# Mutating a minibinder against holo-[acyl-carrier-protein] synthase

Target, holo-[acyl-carrier-protein] synthase from an unclassified Candidatus Omnitrophota bacterium (possibly a single domain): MHLTTGIDLVEVKRMKAAVERWGERLLNRVFTPQEIEYSTRGASFYPLRNPRRRRGIPETCGVSSNMVYQHLAGRFAAKEATIKCLGEEIKQRPMAWKDIEIVNNSEGKPEIRFNQKKRRNKKRISLTISHTKDYAVAQAIAYS

Starting binder, 77 residues: QDDDLDLDELARFYSPGQLLLAAFEQADDDDDDDDDDAESDDDIFARIAENAVRYFRKGGDSEIARRVARSARRLLQ

Computed backbone of the complex, before any changes:
Amino acid sequence: MHLTTGIDLVEVKRMKAAVERWGERLLNRVFTPQEIEYSTRGASFYPLRNPRRRRGIPETCGVSSNMVYQHLAGRFAAKEATIKCLGEEIKQRPMAWKDIEIVNNSEGKPEIRFNQKKRRNKKRISLTISHTKDYAVAQAIAYS
Amino acid sequence: QDDDLDLDELARFYSPGQLLLAAFEQADDDDDDDDDDAESDDDIFARIAENAVRYFRKGGDSEIARRVARSARRLLQ
């Protein structure tokens, strides 16, 4: 059995700044609806569509919860760690960010779900995500 | 300047996804003008991503530019 690993670190402030500038337009390209719902759960706001007539994101971020950006950063780090972990398989197949979905099981443990039907992931991947107010880190371990 | 994103400094972390996020963070204001009707969201994001790739290629970091390009393709799929 051979093990491969991938790790990634994402600055929460980078995720926050990108989301504040681009809102739903960026969120919906990187995250699935379920990932957005999980990350915003317990907050009193939800990502809005790009309001052409309104500047910034005050309505979309009316509740200043850094936990939302920590969760989003963690999922983004997990997607990147998975890509690094799989290496050659990912290089040979185009995949959207949303094709690598992070789903929490009934015990709250994050797991990888591949949504691209033409690539059924045969490898087992173990995923760990951790974050602070400033950083999110994820490690993926694939074994075959 | 101190307020501007330093992409060269960020490249030291070799996280292509984070570099792409930084490029979106640094992108100039796009909502001041009402006549963006000719350019879709896909086109805008593609342009931002291409500018980030070009930046690193001009800086001589062809490997980083290649990694950022792969991350950008995942954004536009």

The site combined nonpolar and charged surfaces. The binder's first helix lay against target Val10, Met15 and Phe76, near Arg14 and Arg21. Its second helix met target Trp22, Arg25, Leu26 and Arg29, and its third helix and tail reached target Ile83 and Pro94 through Trp97. An aspartate-rich loop joined the first two helices.

All structures and binding effects described here came from computation, not experiment. Each design mutated the best design so far and was compared with it.

## Design 1

The Asp29 to Ser substitution was predicted to be roughly neutral for affinity. Asp29, in the binder's acidic loop, had no lasting contact to lose, although the variant's placement on the target was uncertain. The starting design was kept.

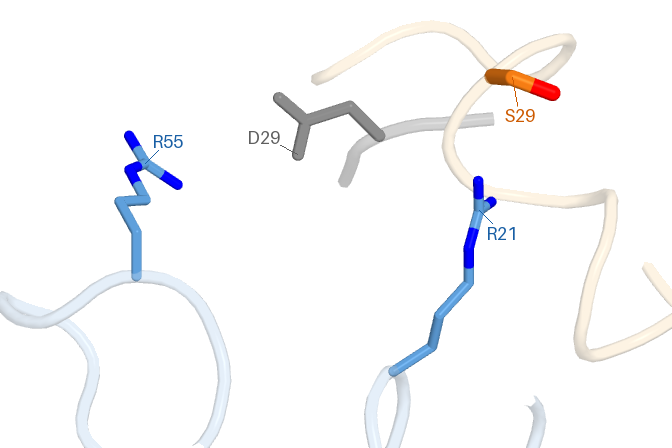
Asp29 to Ser overlaid on the earlier pose near target Arg21 and Arg55, with the old side chain gray, the new one orange and target residues blue. Only one of the repeated predictions is pictured each time, with dashes for its possible hydrogen bonds; the text follows the consensus of the predictions, so the two can differ.

## Design 2

Tyr14 to Lys with Ala27 to Ser made the binder bind worse in the prediction. Both were loop positions: Tyr14 had no regular partner, while Ala27 hydrogen-bonded through its backbone to target Arg21. Serine could in principle keep that bond, but with no reliable model of the complex, the loss went unexplained. The pair was dropped.

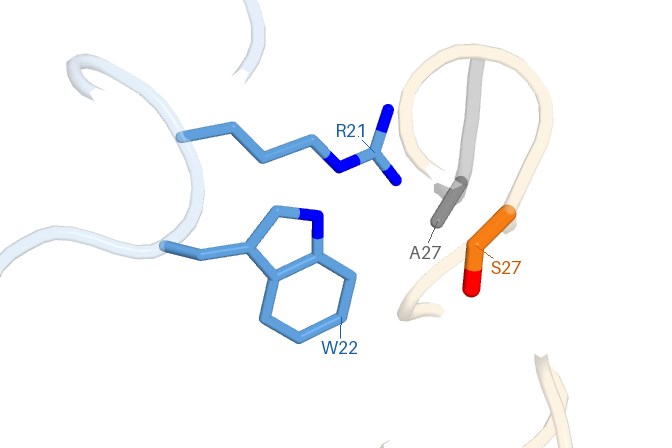
Ala27 to Ser near target Arg21 and Trp22.

## Design 3

The Asp36 to Phe variant behaved computationally much like the best design so far. Neither side chain engaged the target steadily, suggesting that this loop position offered a ring nothing to cover. New contacts elsewhere, including a hydrogen bond from binder Ser15 to target Glu80, brought no clear advantage, and the mutation was not kept.

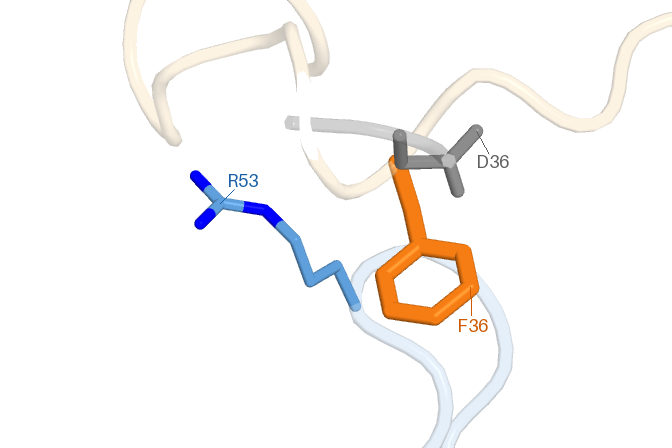
Asp36 to Phe near target Arg53.

## Design 4

Following Gly17 to Arg and Leu21 to Ser, the binder was predicted to bind more weakly. In the first helix, Gly17 had skirted target Phe76, Glu80 and Trp97, and Leu21 had rested against target Met15 and Phe76. The variant could not be placed reliably and was discarded. Arginine may have crowded a tight space, or serine may have left a nonpolar patch uncovered.

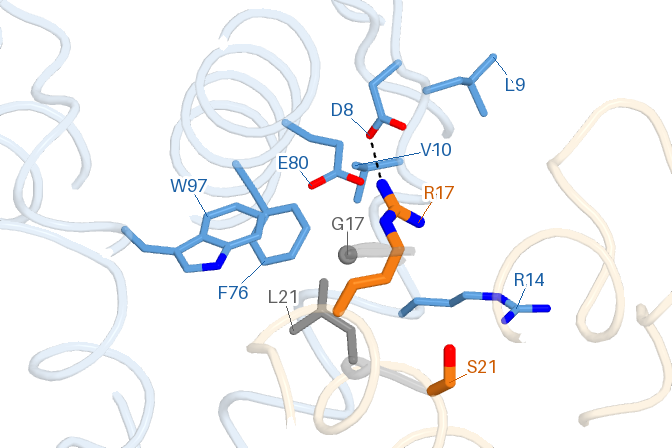
Gly17 to Arg and Leu21 to Ser among target Asp8, Val10, Arg14, Phe76, Glu80 and Trp97.

## Design 5

For the modelled complex, Leu75 to Arg was an affinity-reducing change. Leu75, in the third helix, had lain against target Arg29 and Trp97. Arginine would replace a compact nonpolar group with a positive charge beside that target arginine, a plausible cause, though no dependable binding arrangement emerged to confirm it. Leucine stayed.

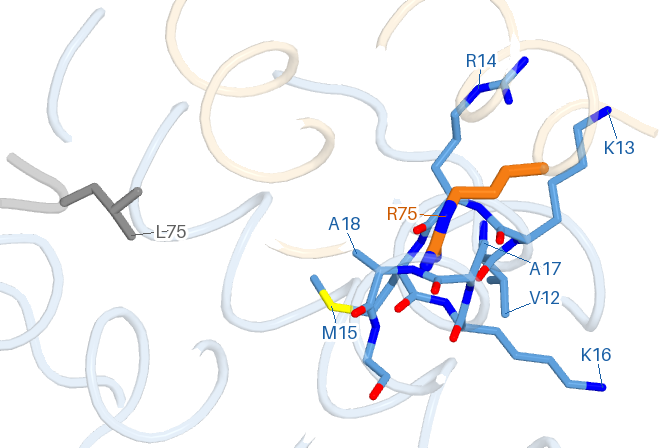
Leu75 to Arg overlaid on the earlier pose, with target Val12 through Val19.

## Design 6

With Leu21 to Pro, Glu25 to Asp, Phe45 to Lys and Arg74 to Lys, predicted affinity was compromised. Leu21 had covered target Met15 and Phe76, and Glu25 had formed a salt bridge with target Arg14. Phe45 had touched target Trp22, Arg25, Leu26 and Arg29, while Arg74 had lain along target Ile83 and Met95 through Trp97.

Proline disrupts helices, aspartate shortens an acid's reach, and lysine supplies neither an aromatic ring nor arginine's flat tip. Any of these could have mattered, as the variant's position was unresolved. None was kept.

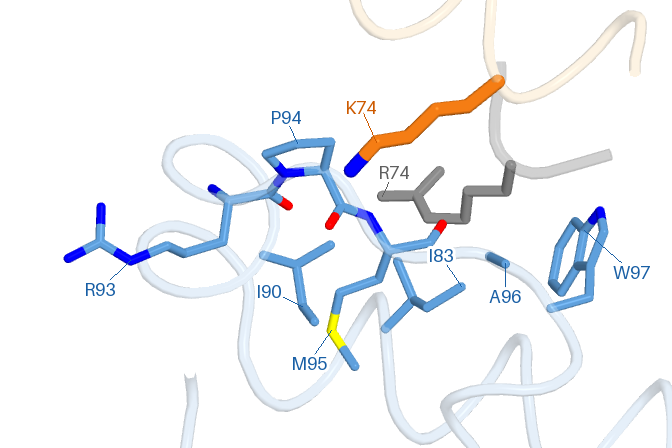
Arg74 to Lys overlaid on the earlier pose near target Ile83, Met95, Ala96 and Trp97.

## Design 7

The substitutions Ala22 to Pro, Ala27 to Pro, Asp32 to Ile and Asp41 to Glu reduced predicted affinity. Ala22 had grazed target Arg14, Ala27 had bonded to target Arg21, Asp32 had been free, and Asp41 had paired with target Arg25. The prolines might have distorted the first helix and adjoining loop, but no trustworthy model was available to show it. The set was rejected.

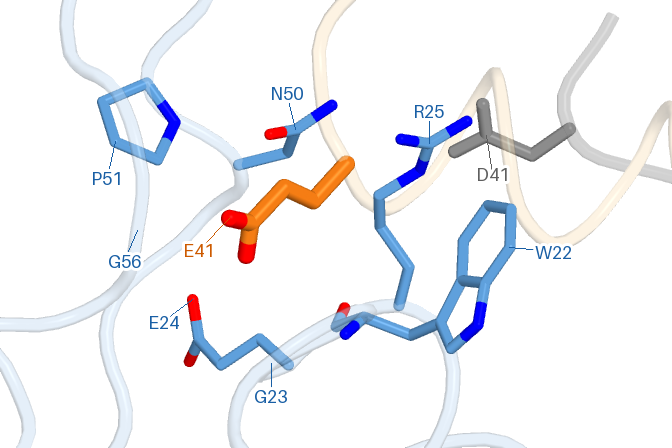
Asp41 to Glu overlaid on the earlier pose near target Trp22, Glu24 and Arg25.

## Design 8

Ile48 to Met made the binder bind worse, according to the computation. Ile48, in the second helix, had sat against target Trp22. Methionine is also nonpolar, so the branched, less flexible shape of isoleucine may have mattered, although the variant's fit could not be established. Isoleucine was retained.

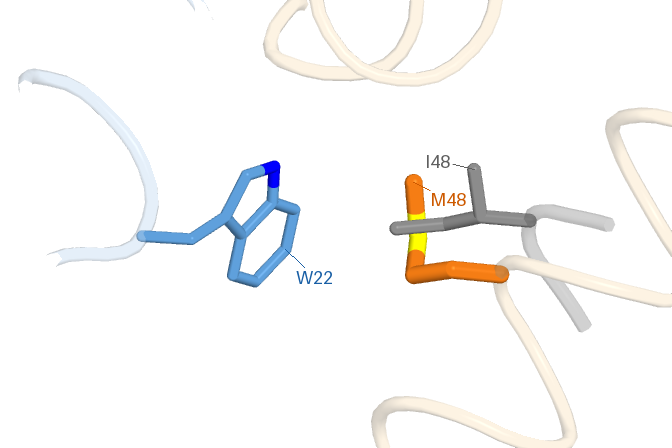
Ile48 to Met beside target Trp22.

## Design 9

The variant combining Tyr14 to Lys, Gln18 to Val, Ala22 to Met and Asp30 to Ala was predicted to be an improved binder. Lys14 gained a salt bridge with target Glu11. Val18 gave up glutamine's hydrogen bond to the backbone of that residue but kept contact with target Val10, a good nonpolar match. Met22 reached far enough to lie against target Arg14, while position 30 remained unengaged. Binder Asp29 also paired with target Arg21.

No single mutation could be credited, and Lys14 had also appeared in the weaker prediction for design 2. All four were carried forward in the new best design so far.

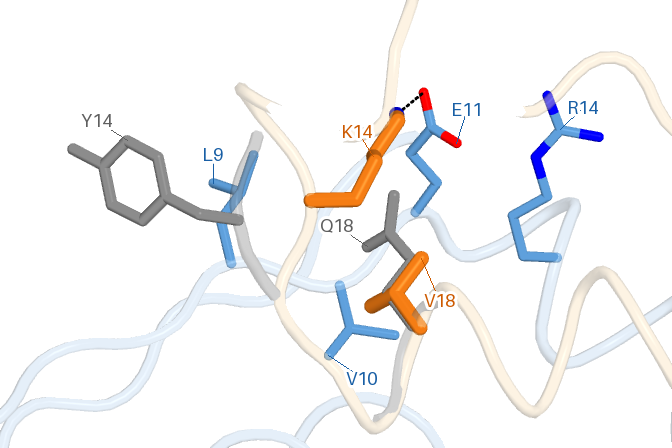
Gln18 to Val and Tyr14 to Lys near target Leu9, Val10, Glu11 and Arg14.

## Design 10

After Leu20 to Met and Leu76 to Val, modelled binding was weaker. Leu20 had no persistent target partner, and Leu76 only brushed target Arg29, so lost contacts explained little. The variant's placement was doubtful, and valine's poorer fit in helices was just one possible cause. Design 9 remained the best design so far.

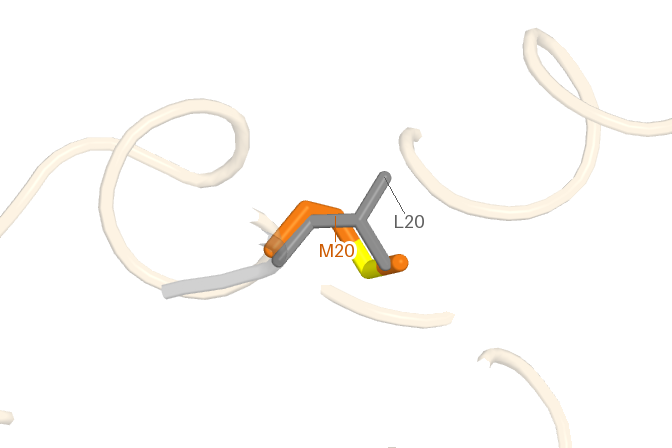
Leu20 to Met, with no target residue close enough to draw.

## Design 11

Together, Pro16 to Asn, Leu21 to Met, Asp29 to Glu and Leu76 to Phe amounted to a strongly affinity-reducing change in the model. Leu21 had fitted against target Met15, Ala18 and Phe76, and Asp29 had paired with target Arg21 and touched target Arg52. Pro16 and Leu76 had been marginal to the interface. Reshaping the well-engaged side chains may have been costly, but no credible complex emerged to test this. The set was dropped.

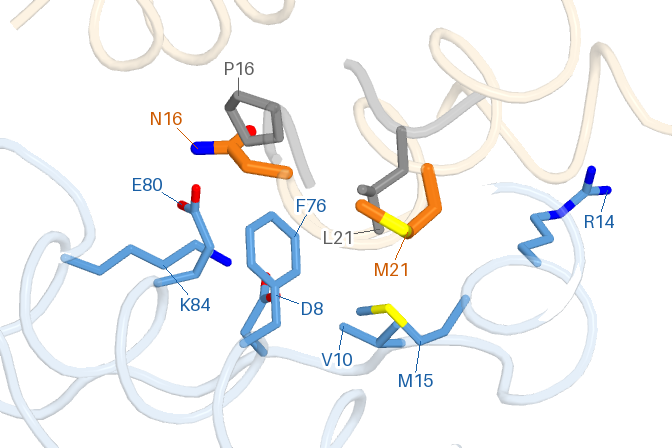
Leu21 to Met and Pro16 to Asn near target Arg14, Met15, Phe76, Glu80 and Lys84.

## Design 12

For Asp28 to Arg with Leu76 to Phe, predicted affinity was greatly improved. Like their predecessors, binder Arg28 only skimmed target Arg21 and binder Phe76 only skimmed target Arg29. Nearby, binder Leu75 exchanged its side-on contact with target Arg29 for a backbone hydrogen bond, and binder Gln77 reached target Met95.

These small shifts did not explain so large a gain. Binder Phe76 had also been in design 11, so it was evidently no guarantee of improvement. Both mutations entered the new best design so far.

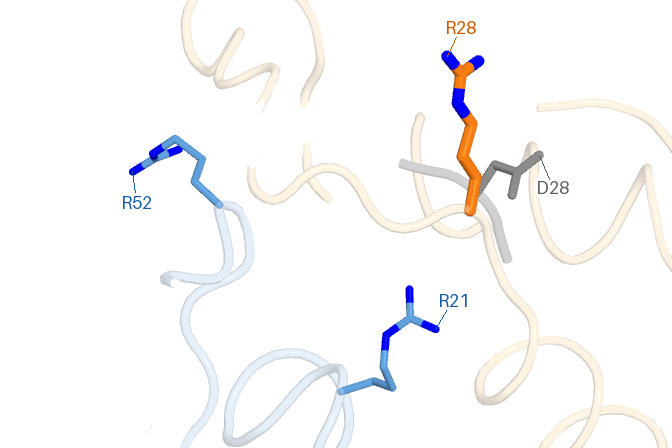
Asp28 to Arg near target Arg21 and Arg52.

## Design 13

The loop substitutions Arg28 to Leu, Asp31 to Glu, Asp34 to Glu and Asp36 to Pro sharply reduced predicted affinity. Leu28 stayed at the fringe of target Arg21, and positions 31 and 36 remained unengaged. The clearest loss was the salt bridge from Asp34 to target Arg52, which glutamate did not reproduce despite its identical charge. Side-chain length or an altered loop shape may have been responsible. Design 12 was kept.

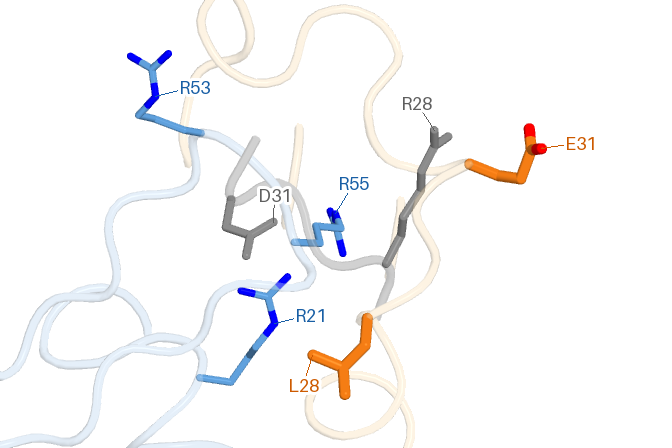
Arg28 to Leu and Asp31 to Glu near target Arg21, Arg53 and Arg55.

## Design 14

Phe24 to Ile with Leu75 to Trp made the binder bind far worse in the model. Ile24 still touched target Trp22 but lost phenylalanine's backbone bond to it and its contact with target Leu26. Trp75 spread across target Leu26, Arg29, Val30 and Trp97, more than leucine had covered.

Elsewhere, binder Lys14, Val18 and Phe45 lost their contacts with target Glu11, Val10 and Leu26, respectively. A larger local footprint may thus have come at the expense of overall fit. Neither mutation was kept.

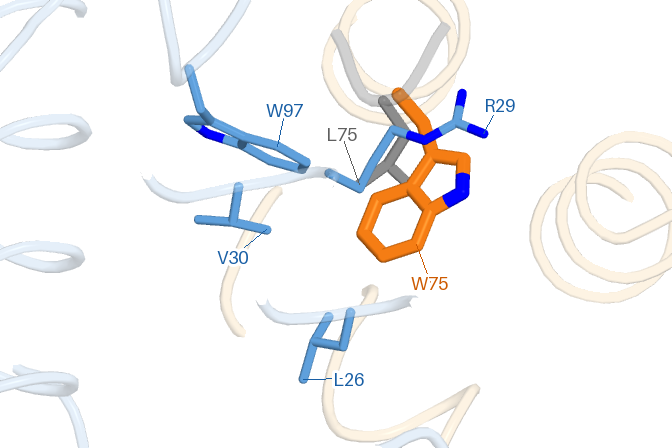
Leu75 to Trp among target Leu26, Arg29, Val30 and Trp97.

## Design 15

The Leu21 to Phe, Ser71 to Asn variant was computed to be a severely compromised binder. Leu21 had nestled against target Arg14, Met15 and Phe76, while Ser71 had made a backbone hydrogen bond to target Trp97. The variant had no well-defined position and was discarded. Serine, proline, methionine and phenylalanine at position 21 had all accompanied predicted losses, suggesting a preference for leucine's shape, though none was tested alone.

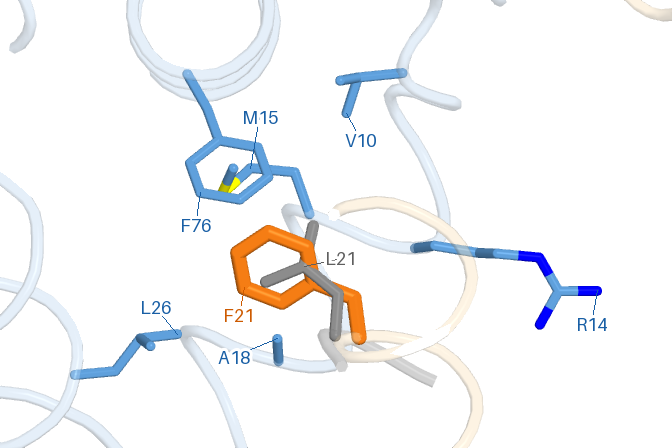
Leu21 to Phe near target Val10, Arg14, Met15, Ala18, Leu26 and Phe76.

## Design 16

Following Gln77 to Leu, the binder was expected to bind more strongly. The terminal residue lay against target Pro94, Met95 and Ala96 both before and after, so the likely benefit was replacing a polar amide with a hydrocarbon side chain on a nonpolar patch. Binder Asp32 also gained contact with target Trp22, while binder Arg74 lost some with target Met95. This became the best design so far.

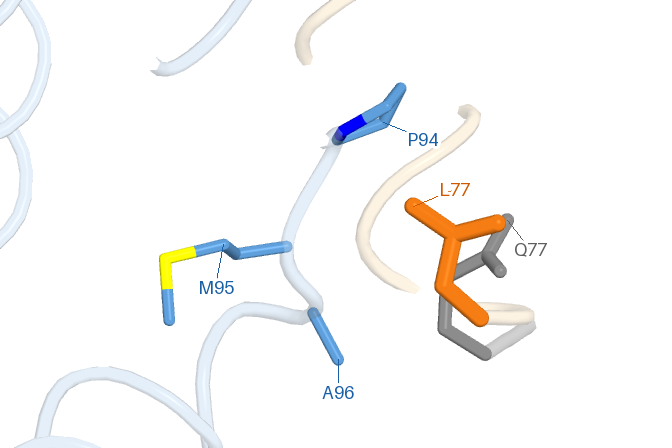
Gln77 to Leu against target Pro94, Met95 and Ala96.

## Design 17

In the modelled complex, Arg28 to Lys was an essentially affinity-neutral change. Arg28 had by then formed a backbone hydrogen bond to target Arg21, whereas lysine only grazed that residue, and binder Asp32 left target Trp22. Those contacts therefore seemed dispensable, with either long, positive side chain serving here. Design 16 was kept.

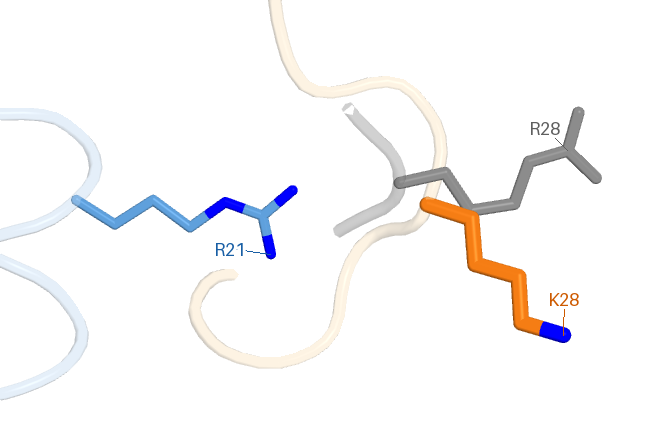
Arg28 to Lys beside target Arg21.

## Design 18

With Phe45 to Met and Phe76 to Glu, predicted affinity was heavily compromised. Met45 kept contact with target Trp22 and Leu26 but lost target Arg25 and Arg29, whose flat side chains suit an aromatic partner. Glu76 gained a backbone bond to target Arg29 and touched target Ala96, but brought its negative charge near target Asp99. The binder shifted, and its Leu21 lost target Arg14 and Ala18. Lost ring contacts and charge repulsion were both plausible causes, and the pair was rejected.

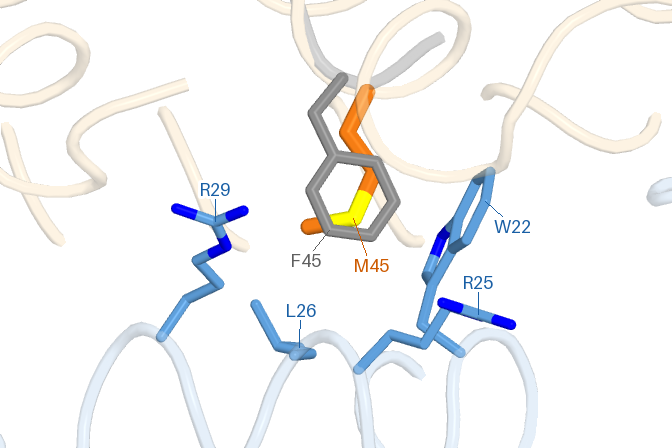
Phe45 to Met among target Trp22, Arg25, Leu26 and Arg29.

## Design 19

The substitutions Lys14 to Arg, Arg28 to Met, Leu75 to Ile and Leu77 to Tyr greatly reduced predicted affinity. Lys14 had paired with target Glu11 while lying near the like-charged target Arg14, and Arg28 had bonded to target Arg21. Leu75 and Leu77 had together covered target Pro94 through Trp97. Different branching or a bulky polar ring may have disturbed that patch, but the variant could not be positioned with confidence. None was kept.

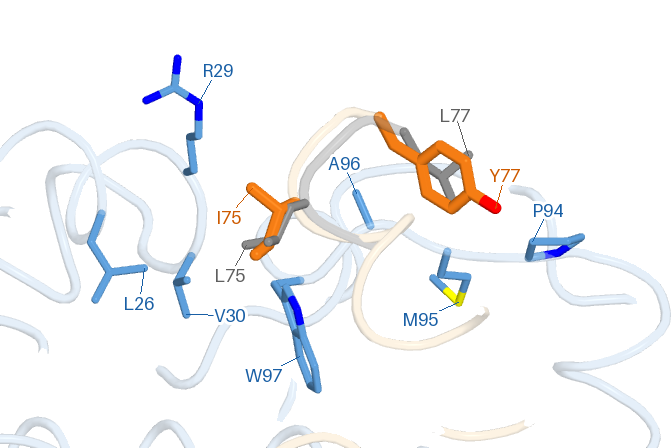
Leu77 to Tyr and Leu75 to Ile near target Leu26, Arg29, Val30 and Pro94 through Trp97.

## The resulting binder

Design 16 was the best overall, with a confidently modelled interface and far better predicted binding than the start. It carried Tyr14 to Lys, Gln18 to Val, Ala22 to Met, Asp28 to Arg, Asp30 to Ala, Leu76 to Phe and Gln77 to Leu.

Final sequence: QDDDLDLDELARFKSPGVLLLMAFEQARDADDDDDDDAESDDDIFARIAENAVRYFRKGGDSEIARRVARSARRLFL

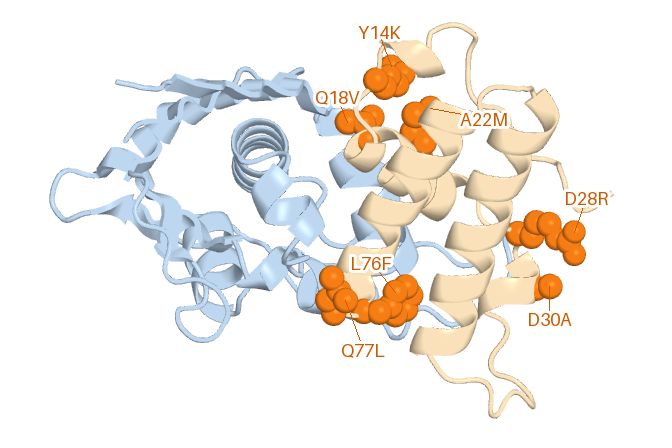
The final complex, with the target pale blue, the binder pale orange and side chains that differ from the start as orange spheres.

## What the predictions favored

The predictions favored closely fitted nonpolar side chains in three areas. Binder Val18, Leu21 and Met22 covered target Val10, Arg14, Met15 and Phe76. Aromatic Phe24 and Phe45, with branched Ile44 and Ile48, gathered around target Trp22. Leu75, Leu77 and the long Arg74 covered target Pro94 through Trp97. Single mutations supported isoleucine at 48 and leucine at 75 and 77, while other preferences rested on combined changes or modelled contacts.

Around these areas, the models favored complementary charges: binder Lys14 against target Glu11, and binder Glu25, Asp29, Asp34, Asp41 and Asp42 against target Arg14, Arg21, Arg52, Arg25 and Arg29, respectively. The best designs also had arginine or lysine at binder position 28 and phenylalanine at 76, for reasons the contacts left unclear.

The predictions argued against positive charge at binder position 75 and, less directly, against an acid at 76, new prolines in the first helix, and replacing Leu21, Phe24 or Phe45. Even conservative swaps could cost predicted affinity, and extra contacts at one position did not ensure a better overall fit.